# Designing a minibinder against the thioesterase YigI

The target is the medium/long-chain acyl-CoA thioesterase YigI, from Pseudomonadota.

Target sequence: MSKQLTLAEMQAMIVQSRFHQLFRPQVLKIAYDPLQLVIKMVMREEFERQPGTKQWHGGAISAIIDTTGCYGLALLAAEPLPTINFRTDYLRPAIGTDLTATATVRQAGRRIGVVDVDVTDDAERLIAVGRACYSINPPLPNT

Starting binder sequence: SLDDVSPEDKALFRAYFNELIDEGYDDYLPIFQKTMKGMAEAGSDLSYRQAQLLLAALVREHNQ

A model of the two together, with the target as the first chain:
């Protein structure tokens, strides 16, 4: 059955954003029950907390959480939806590693979608967790 | 593209969606999953992308 999104289709959607291209995202997996999106994000020197440390800046980790949550919900919503808010809890430093973010869609109520995101390093250690909320049916902009 | 979706598939998808709304479902996630299962059991060739677009349209109508 060719009724599933391909990794390439999701990959193409994510990289349409110049901001998201900075992370060199690689879609690793799409799951459908529960709805999940798994993305690998490449470490770059621009994301270092301090030059040369190879430690991920917390702001970059938070951006990964919002990005992955947004496109995780896009598995249902057909398009990325605007962020209402999200929370990041930083559990461990991420040093000398790429990051893997796993978004799991929890609920898509009438107005609000809820997505959980886990961030792990290359050794599968849990680096950070987040809960993100997105607006499911925002008003259209004036043309 | 919804232009490639048969009128029969559009009508069936809408029927499943409306049935679940009428049964009291308030979460579009299980609505989508159950509707997709129903479409597959009916022998539909609807793609996942086409289903996403149909859902988005119905959610927009329902949230009006």
């Amino acid at each position: 059955m060719s009724k599933q999104l391909t990794l390439a289709e999701m990959q193409a959607m994510i990289v349409q954003s110049r901001f998201h291209q900075l992370f060199r995202p690689q879609v690793l997996k799409i799951a459908y029950d529960p709805l999940q999106l798994v993305i690998k994000m490449v470490m770059r020197e621009e994301f270092e907390r301090q030059p040369g440390t190879k430690q991920w800046h917390g702001g970059a980790i938070s951006a990964i959480i919002d990005t992955t949550g947004c496109y995780g919900l896009a598995l249902l919503a057909a398009e990325p939806l605007p962020t209402i808010n999200f929370r990041t809890d930083y559990l461990r430093p991420a040093i000398g590693t790429d990051l893997t973010a796993t978004a799991t869609v929890r609920q898509a109520g009438r107005r609000i979608g809820v997505v959980d995101v886990d961030v792990t390093d290359d050794a599968e250690r849990l680096i950070a967790v987040g809960r993100a909320c997105y607006s499911i049916n925002p008003p259209l902009p004036n043309t | 593209s919804l232009d490639d979706v048969s009128p029969e598939d559009k009508a069936l998808f809408r029927a499943y969606f409306n049935e679940l709304i009428d049964e009291g479902y308030d979460d579009y996630l299980p609505i989508f999953q159950k509707t997709m299962k129903g479409m597959a059991e009916a022998g539909s060739d609807l793609s996942y992308r086409q289903a996403q677009l149909l859902l988005a349209a119905l959610v927009r109508e329902h949230n009006q």

Every structure and outcome here reflects a computer's prediction of the interface, not a laboratory measurement.

Trial 1. Here's the takeaway for A to R at position 56 of the starting binder: predicted binding improves. The alanine, in helix 3, only grazes the target's A77. Arginine reaches farther, lying against the target's E79 and forming a salt bridge with it. That pairing of opposite charges probably explains the gain. This design becomes the template, the best so far and the basis for the next change.

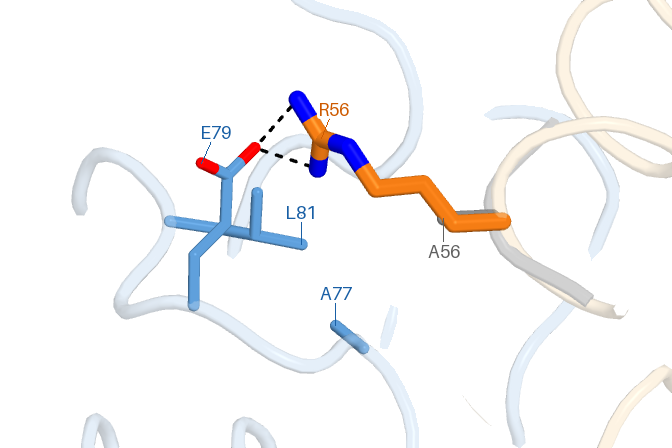
A to R at position 56, with the old side chain in gray, the new one in orange, and target residues A77, E79 and L81 in blue. Only one of the repeated predictions is pictured each time, with dashes for its possible hydrogen bonds; the text goes by what most predictions agree on, which may be fewer bonds.

Trial 2. Following M to R at position 36, the binder is expected to bind more tightly. The helix 2 methionine just brushes the target's M1, and arginine makes no lasting contact with the target. Elsewhere, the binder's Y48 now rests against the target's L75, so the benefit may be indirect, though the contacts don't show how it arises. R36 joins the template.

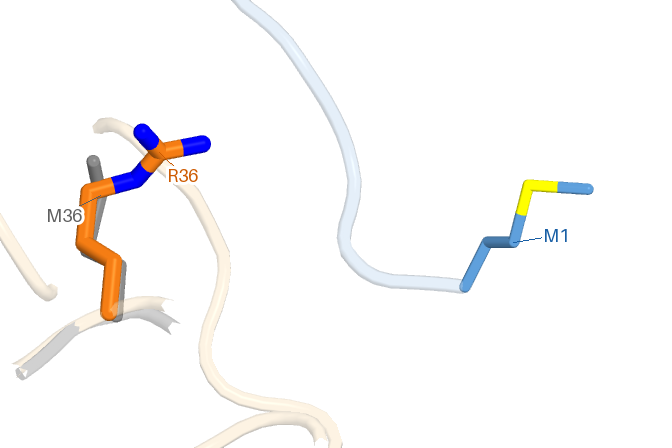
M to R at position 36, shown with the target's M1.

Trial 3. Put simply, Q to L at position 33 makes the binder stick far less tightly in the prediction. This helix 2 glutamine hydrogen-bonds to the backbone of the target's Y32 and leans on its L35. With leucine, the binder can't be placed reliably on the target. Leucine's side chain cannot form hydrogen bonds, which suggests that the lost bond helps position the helix. The template keeps Q33.

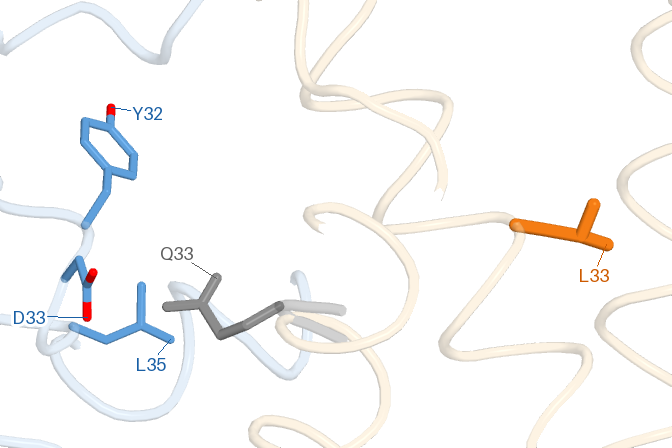
Q to L at position 33, overlaid on the template's pose, with target residues Y32, D33 and L35.

Trial 4. Here's the takeaway for Y to V at position 48 together with R to H at position 56: predicted binding deteriorates sharply. In the template, Y48 of helix 3 nestles among the target's Q4, L5, Y32 and L75, while R56 pairs with its E79. The variant has no dependable bound arrangement. Valine is much shorter than tyrosine and histidine is mostly uncharged, so either change could be responsible. Neither is kept.

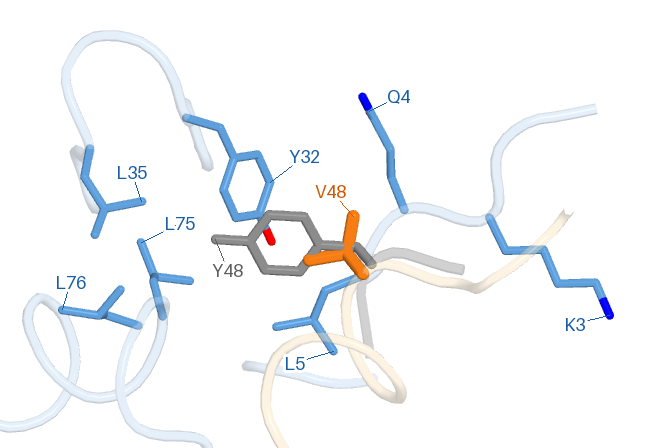
Y to V at position 48, with target residues including K3, Q4, L5, Y32 and L75.

Trial 5. Following Y to M at position 28 and H to R at position 62, the binder is predicted to bind less tightly. In helix 2, M28 retains the backbone hydrogen bond to the target's A108, and trades contact with G109 for L76, I136 and L140. In helix 3, R62 gives up histidine's hydrogen bonds to the target's R110 and touches its P141. The binder's I21 and D27 gain contacts, but L29 and L55 lose some packing, and Q33 loses its bond to the target's Y32. The interface seems to shift, though neither change can be singled out. Both are dropped.

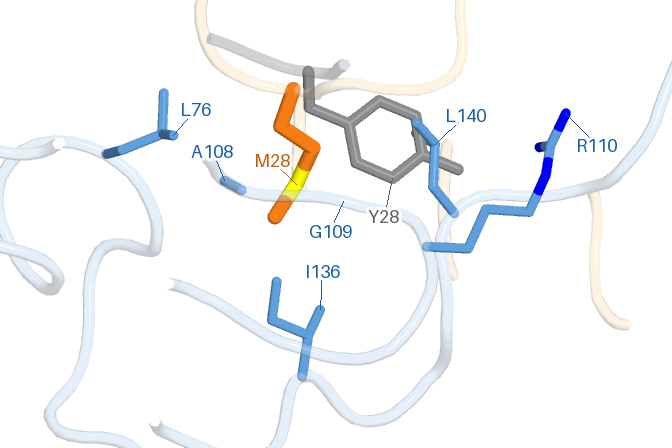
Y to M at position 28, with target residues including L76, A108, G109, I136 and L140.

Trial 6. Put simply, R to V at position 60 leaves the modelled binder sticking about as well as before. This helix 3 arginine makes only glancing contact with the target's E79 and N137, and valine skims N137 alone. There is apparently little to lose here in this template, which keeps R60.

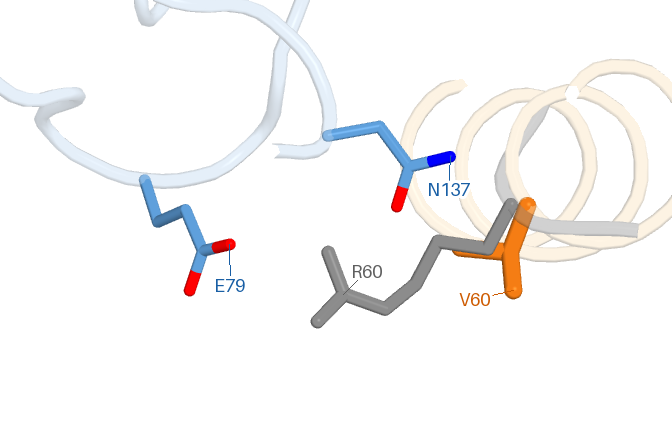
R to V at position 60, shown with the target's E79 and N137.

Trial 7. The takeaway for Y to M at position 48 is that predicted binding deteriorates badly. Methionine preserves the backbone hydrogen bond with the target's K3 and still touches Q4, L5 and Y32. However, it loses both the packing against the target's L75 and the hydrogen bond to that residue's backbone. The binder's Q52 also loses its bond to the target's A74. A flexible, greasy chain seems a poor substitute for a ring with a polar tip, and Y48 stays.

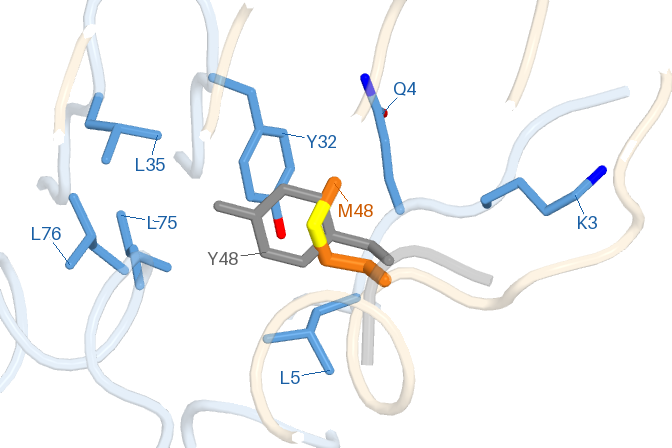
Y to M at position 48, with target residues including K3, L5, Y32 and L75.

Trial 8. Following Y to W at position 48, the binder is expected to hold the target less tightly. Tryptophan, also an aromatic hydrogen bond donor, maintains the bonds to the target's K3 and L75 and the contacts with Q4, L5 and Y32. It packs against the target's L35 in place of L75, so the larger ring may sit less snugly. The template is unchanged.

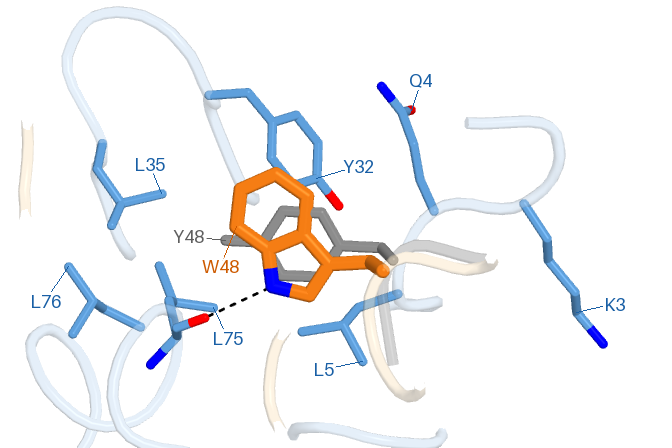
Y to W at position 48, with target residues including Y32, L35 and L75.

Trial 9. Put simply, L to N at position 55 plus A to E at position 57 makes the binder stick more tightly, as computed. Both sit in helix 3. Leucine rests on the target's L76, which asparagine hardly reaches, and position 57 has no consistent target contact before or after. The contacts don't explain the gain, and neither change can take the credit alone. Both enter the template.

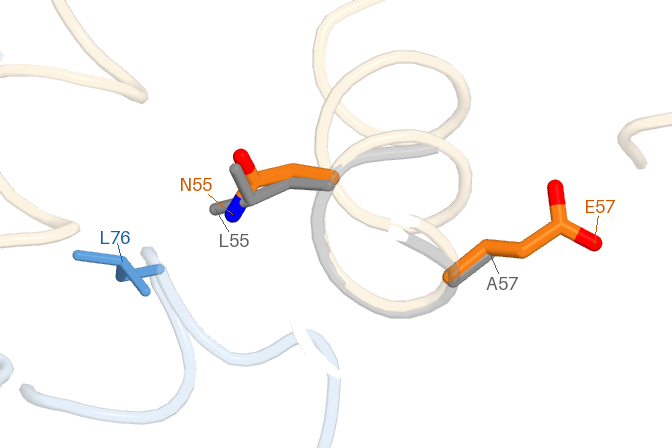
L to N at position 55 and A to E at position 57, shown with the target's L76.

Trial 10. Here's the takeaway for Y to W at position 48, now on the updated template: predicted binding falls steeply. Tryptophan again keeps the hydrogen bonds while swapping packing against the target's L75 for L35. The binder's Y28 and R56 pick up contacts, but L29 separates from the target's L76 and R106, and Q33 from its L35. The bulkier ring may be unseating part of helix 2. Tyrosine remains.

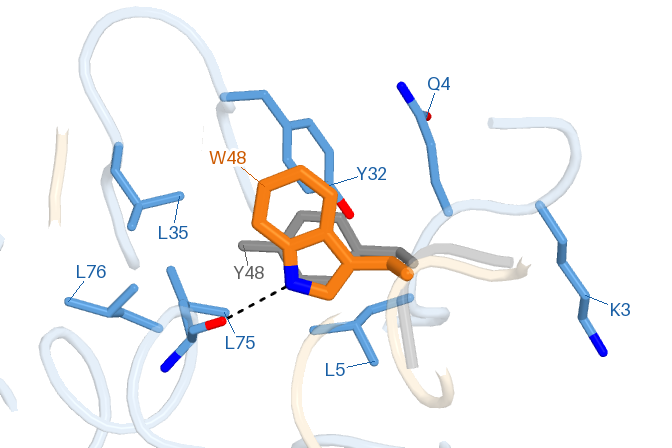
Y to W at position 48, with target residues including L5, Y32, L35, L75 and L76.

Trial 11. Following L to K at position 53, the binder is predicted to bind less tightly. Either residue at this helix 3 position only brushes the target's A78. The binder's Q52 and R56 actually gain contacts, including a hydrogen bond from R56 to the backbone of the target's I136, so the contacts offer no clear reason for the decline. The template keeps L53.

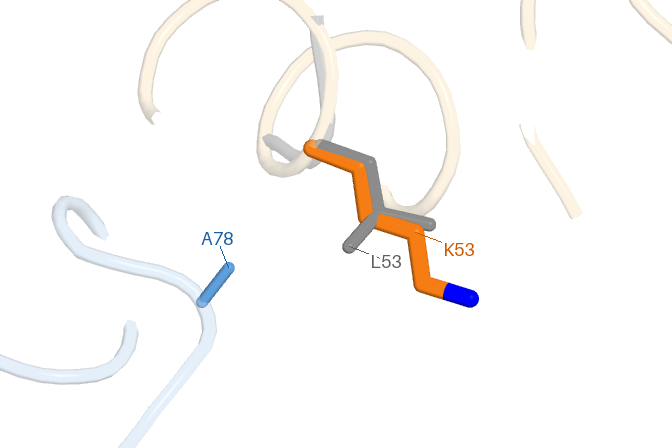
L to K at position 53, shown with the target's A78.

Trial 12. Put simply, L to F at position 53 gives the binder a far weaker predicted grip. Phenylalanine presses against the target's A78, which leucine scarcely meets, but the binder's R49 loses its hydrogen bond to that residue's backbone. In helix 2, L29 and Q33 each lose a contact, while Y28 gains one with the target's R110. The ring may win its contact at its neighbors' expense, and it is not carried forward.

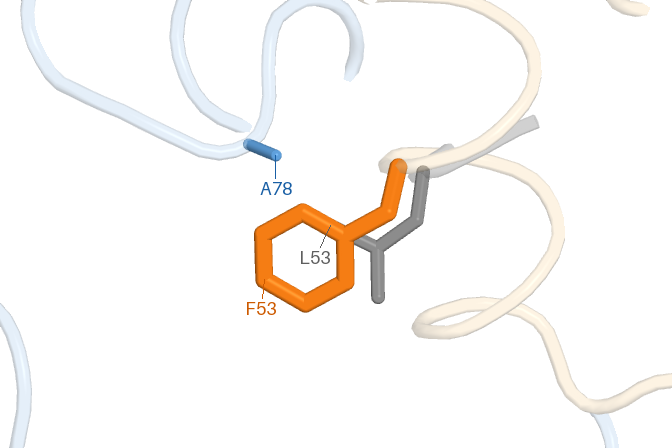
L to F at position 53, shown with the target's A78.

Trial 13. The takeaway for H to N at position 62 is that predicted binding holds roughly steady. Histidine's backbone hydrogen-bonds to the target's R110, whereas asparagine has no persistent contact. That bond, near the end of helix 3, therefore looks dispensable. With no clear gain, the template retains H62.

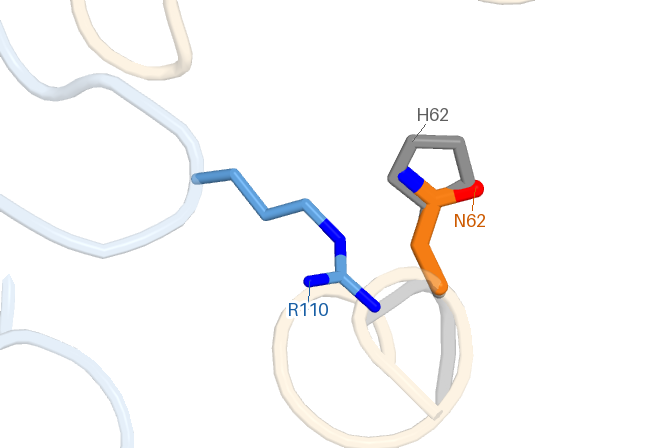
H to N at position 62, shown with the target's R110.

Trial 14. Following Y to Q at position 48, the binder is expected to bind much less tightly. Glutamine touches the target's T6 and Y32 and hydrogen-bonds to the latter, but the bonds to K3 and L75 disappear, along with most of tyrosine's packing. The binder's Q52 loses its bond to the target's A74, as it does with methionine at 48. New contacts from the binder's F32, R36 and R49 don't compensate. Polarity without a ring appears insufficient, and Y48 stays.

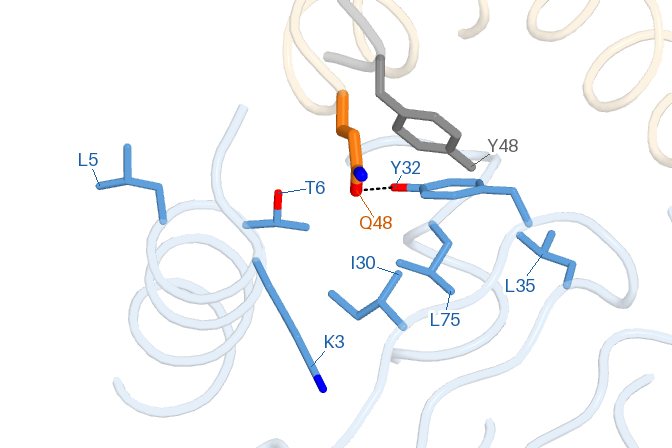
Y to Q at position 48, with target residues including K3, T6, Y32 and L75.

Trial 15. Put simply, H to Y at position 62 makes the modelled binder stick less tightly. Tyrosine keeps the backbone hydrogen bond to the target's R110 and adds packing against it, while the binder's N63 gains a bond to the same arginine. These extra contacts don't account for the poorer outcome. The change is dropped.

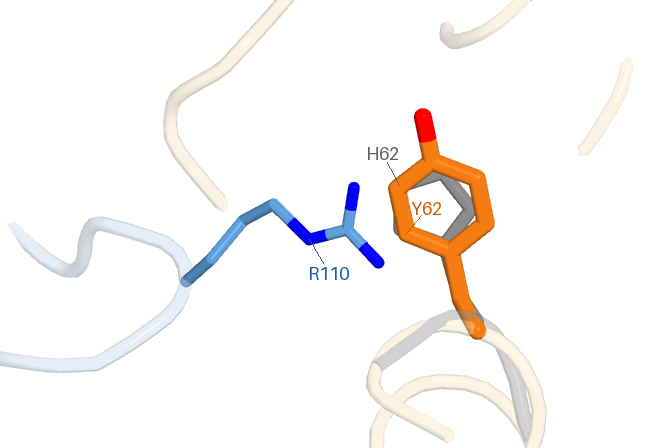
H to Y at position 62, shown with the target's R110.

Trial 16. Here's the takeaway for Y to G at position 28: predicted binding deteriorates severely. Tyrosine lies against the target's A108 and G109 and shares a backbone-to-backbone hydrogen bond with A108. With glycine, no trustworthy placement of the binder emerges. Glycine could in principle make the same bond, but it offers no side chain for packing, and its flexibility may loosen the start of helix 2. The template keeps Y28.

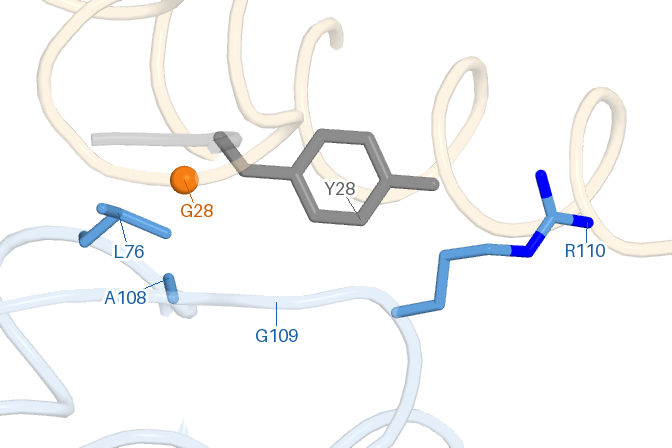
Y to G at position 28, overlaid on the template's pose, with target residues L76, A108, G109 and R110.

The best design overall comes from trial 9. It carries M to R at position 36, L to N at position 55, A to R at position 56 and A to E at position 57. It is predicted to bind far better than the starting binder, with a confidently modelled interface.

Final binder sequence: SLDDVSPEDKALFRAYFNELIDEGYDDYLPIFQKTRKGMAEAGSDLSYRQAQLLNRELVREHNQ

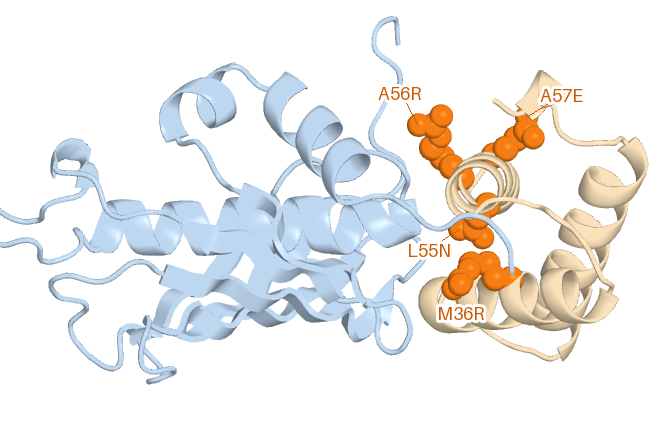
The final complex, with the target in pale blue, the binder in pale orange, and side chains that differ from the start as orange spheres.

So what does YigI want from a binder? The predictions favor hydrogen bonds to its exposed backbone, supported by close packing. On helix 3, they favor tyrosine at 48, which fits among the target's Q4, L5, Y32 and L75 and bonds to the backbones of K3 and L75. A long, positive arginine at 56 suits the target's E79. The binder's R49, Q52 and N63 add further bonds to the target's backbone, though no trial tests them.

On helix 2, the predictions favor tyrosine at 28, against the target's A108 and G109, and a hydrogen-bonding glutamine at 33, facing its Y32. Between them, the binder's untested L29 and F32 supply hydrophobic packing around the target's L76. R36 and the N55 and E57 pair are also favored in the binder, despite little direct contact.

The predictions argue against methionine, glutamine or tryptophan at 48, glycine at 28, leucine at 33, lysine or phenylalanine at 53, and tyrosine at 62. Asparagine is tolerated at 62, as is valine at 60 on an earlier template, although R60 forms a salt bridge with the target's E79 in the final design. Several poorer variants add new contacts, so preserving the anchors at 28, 33 and 48 appears to matter more than touching more of the target.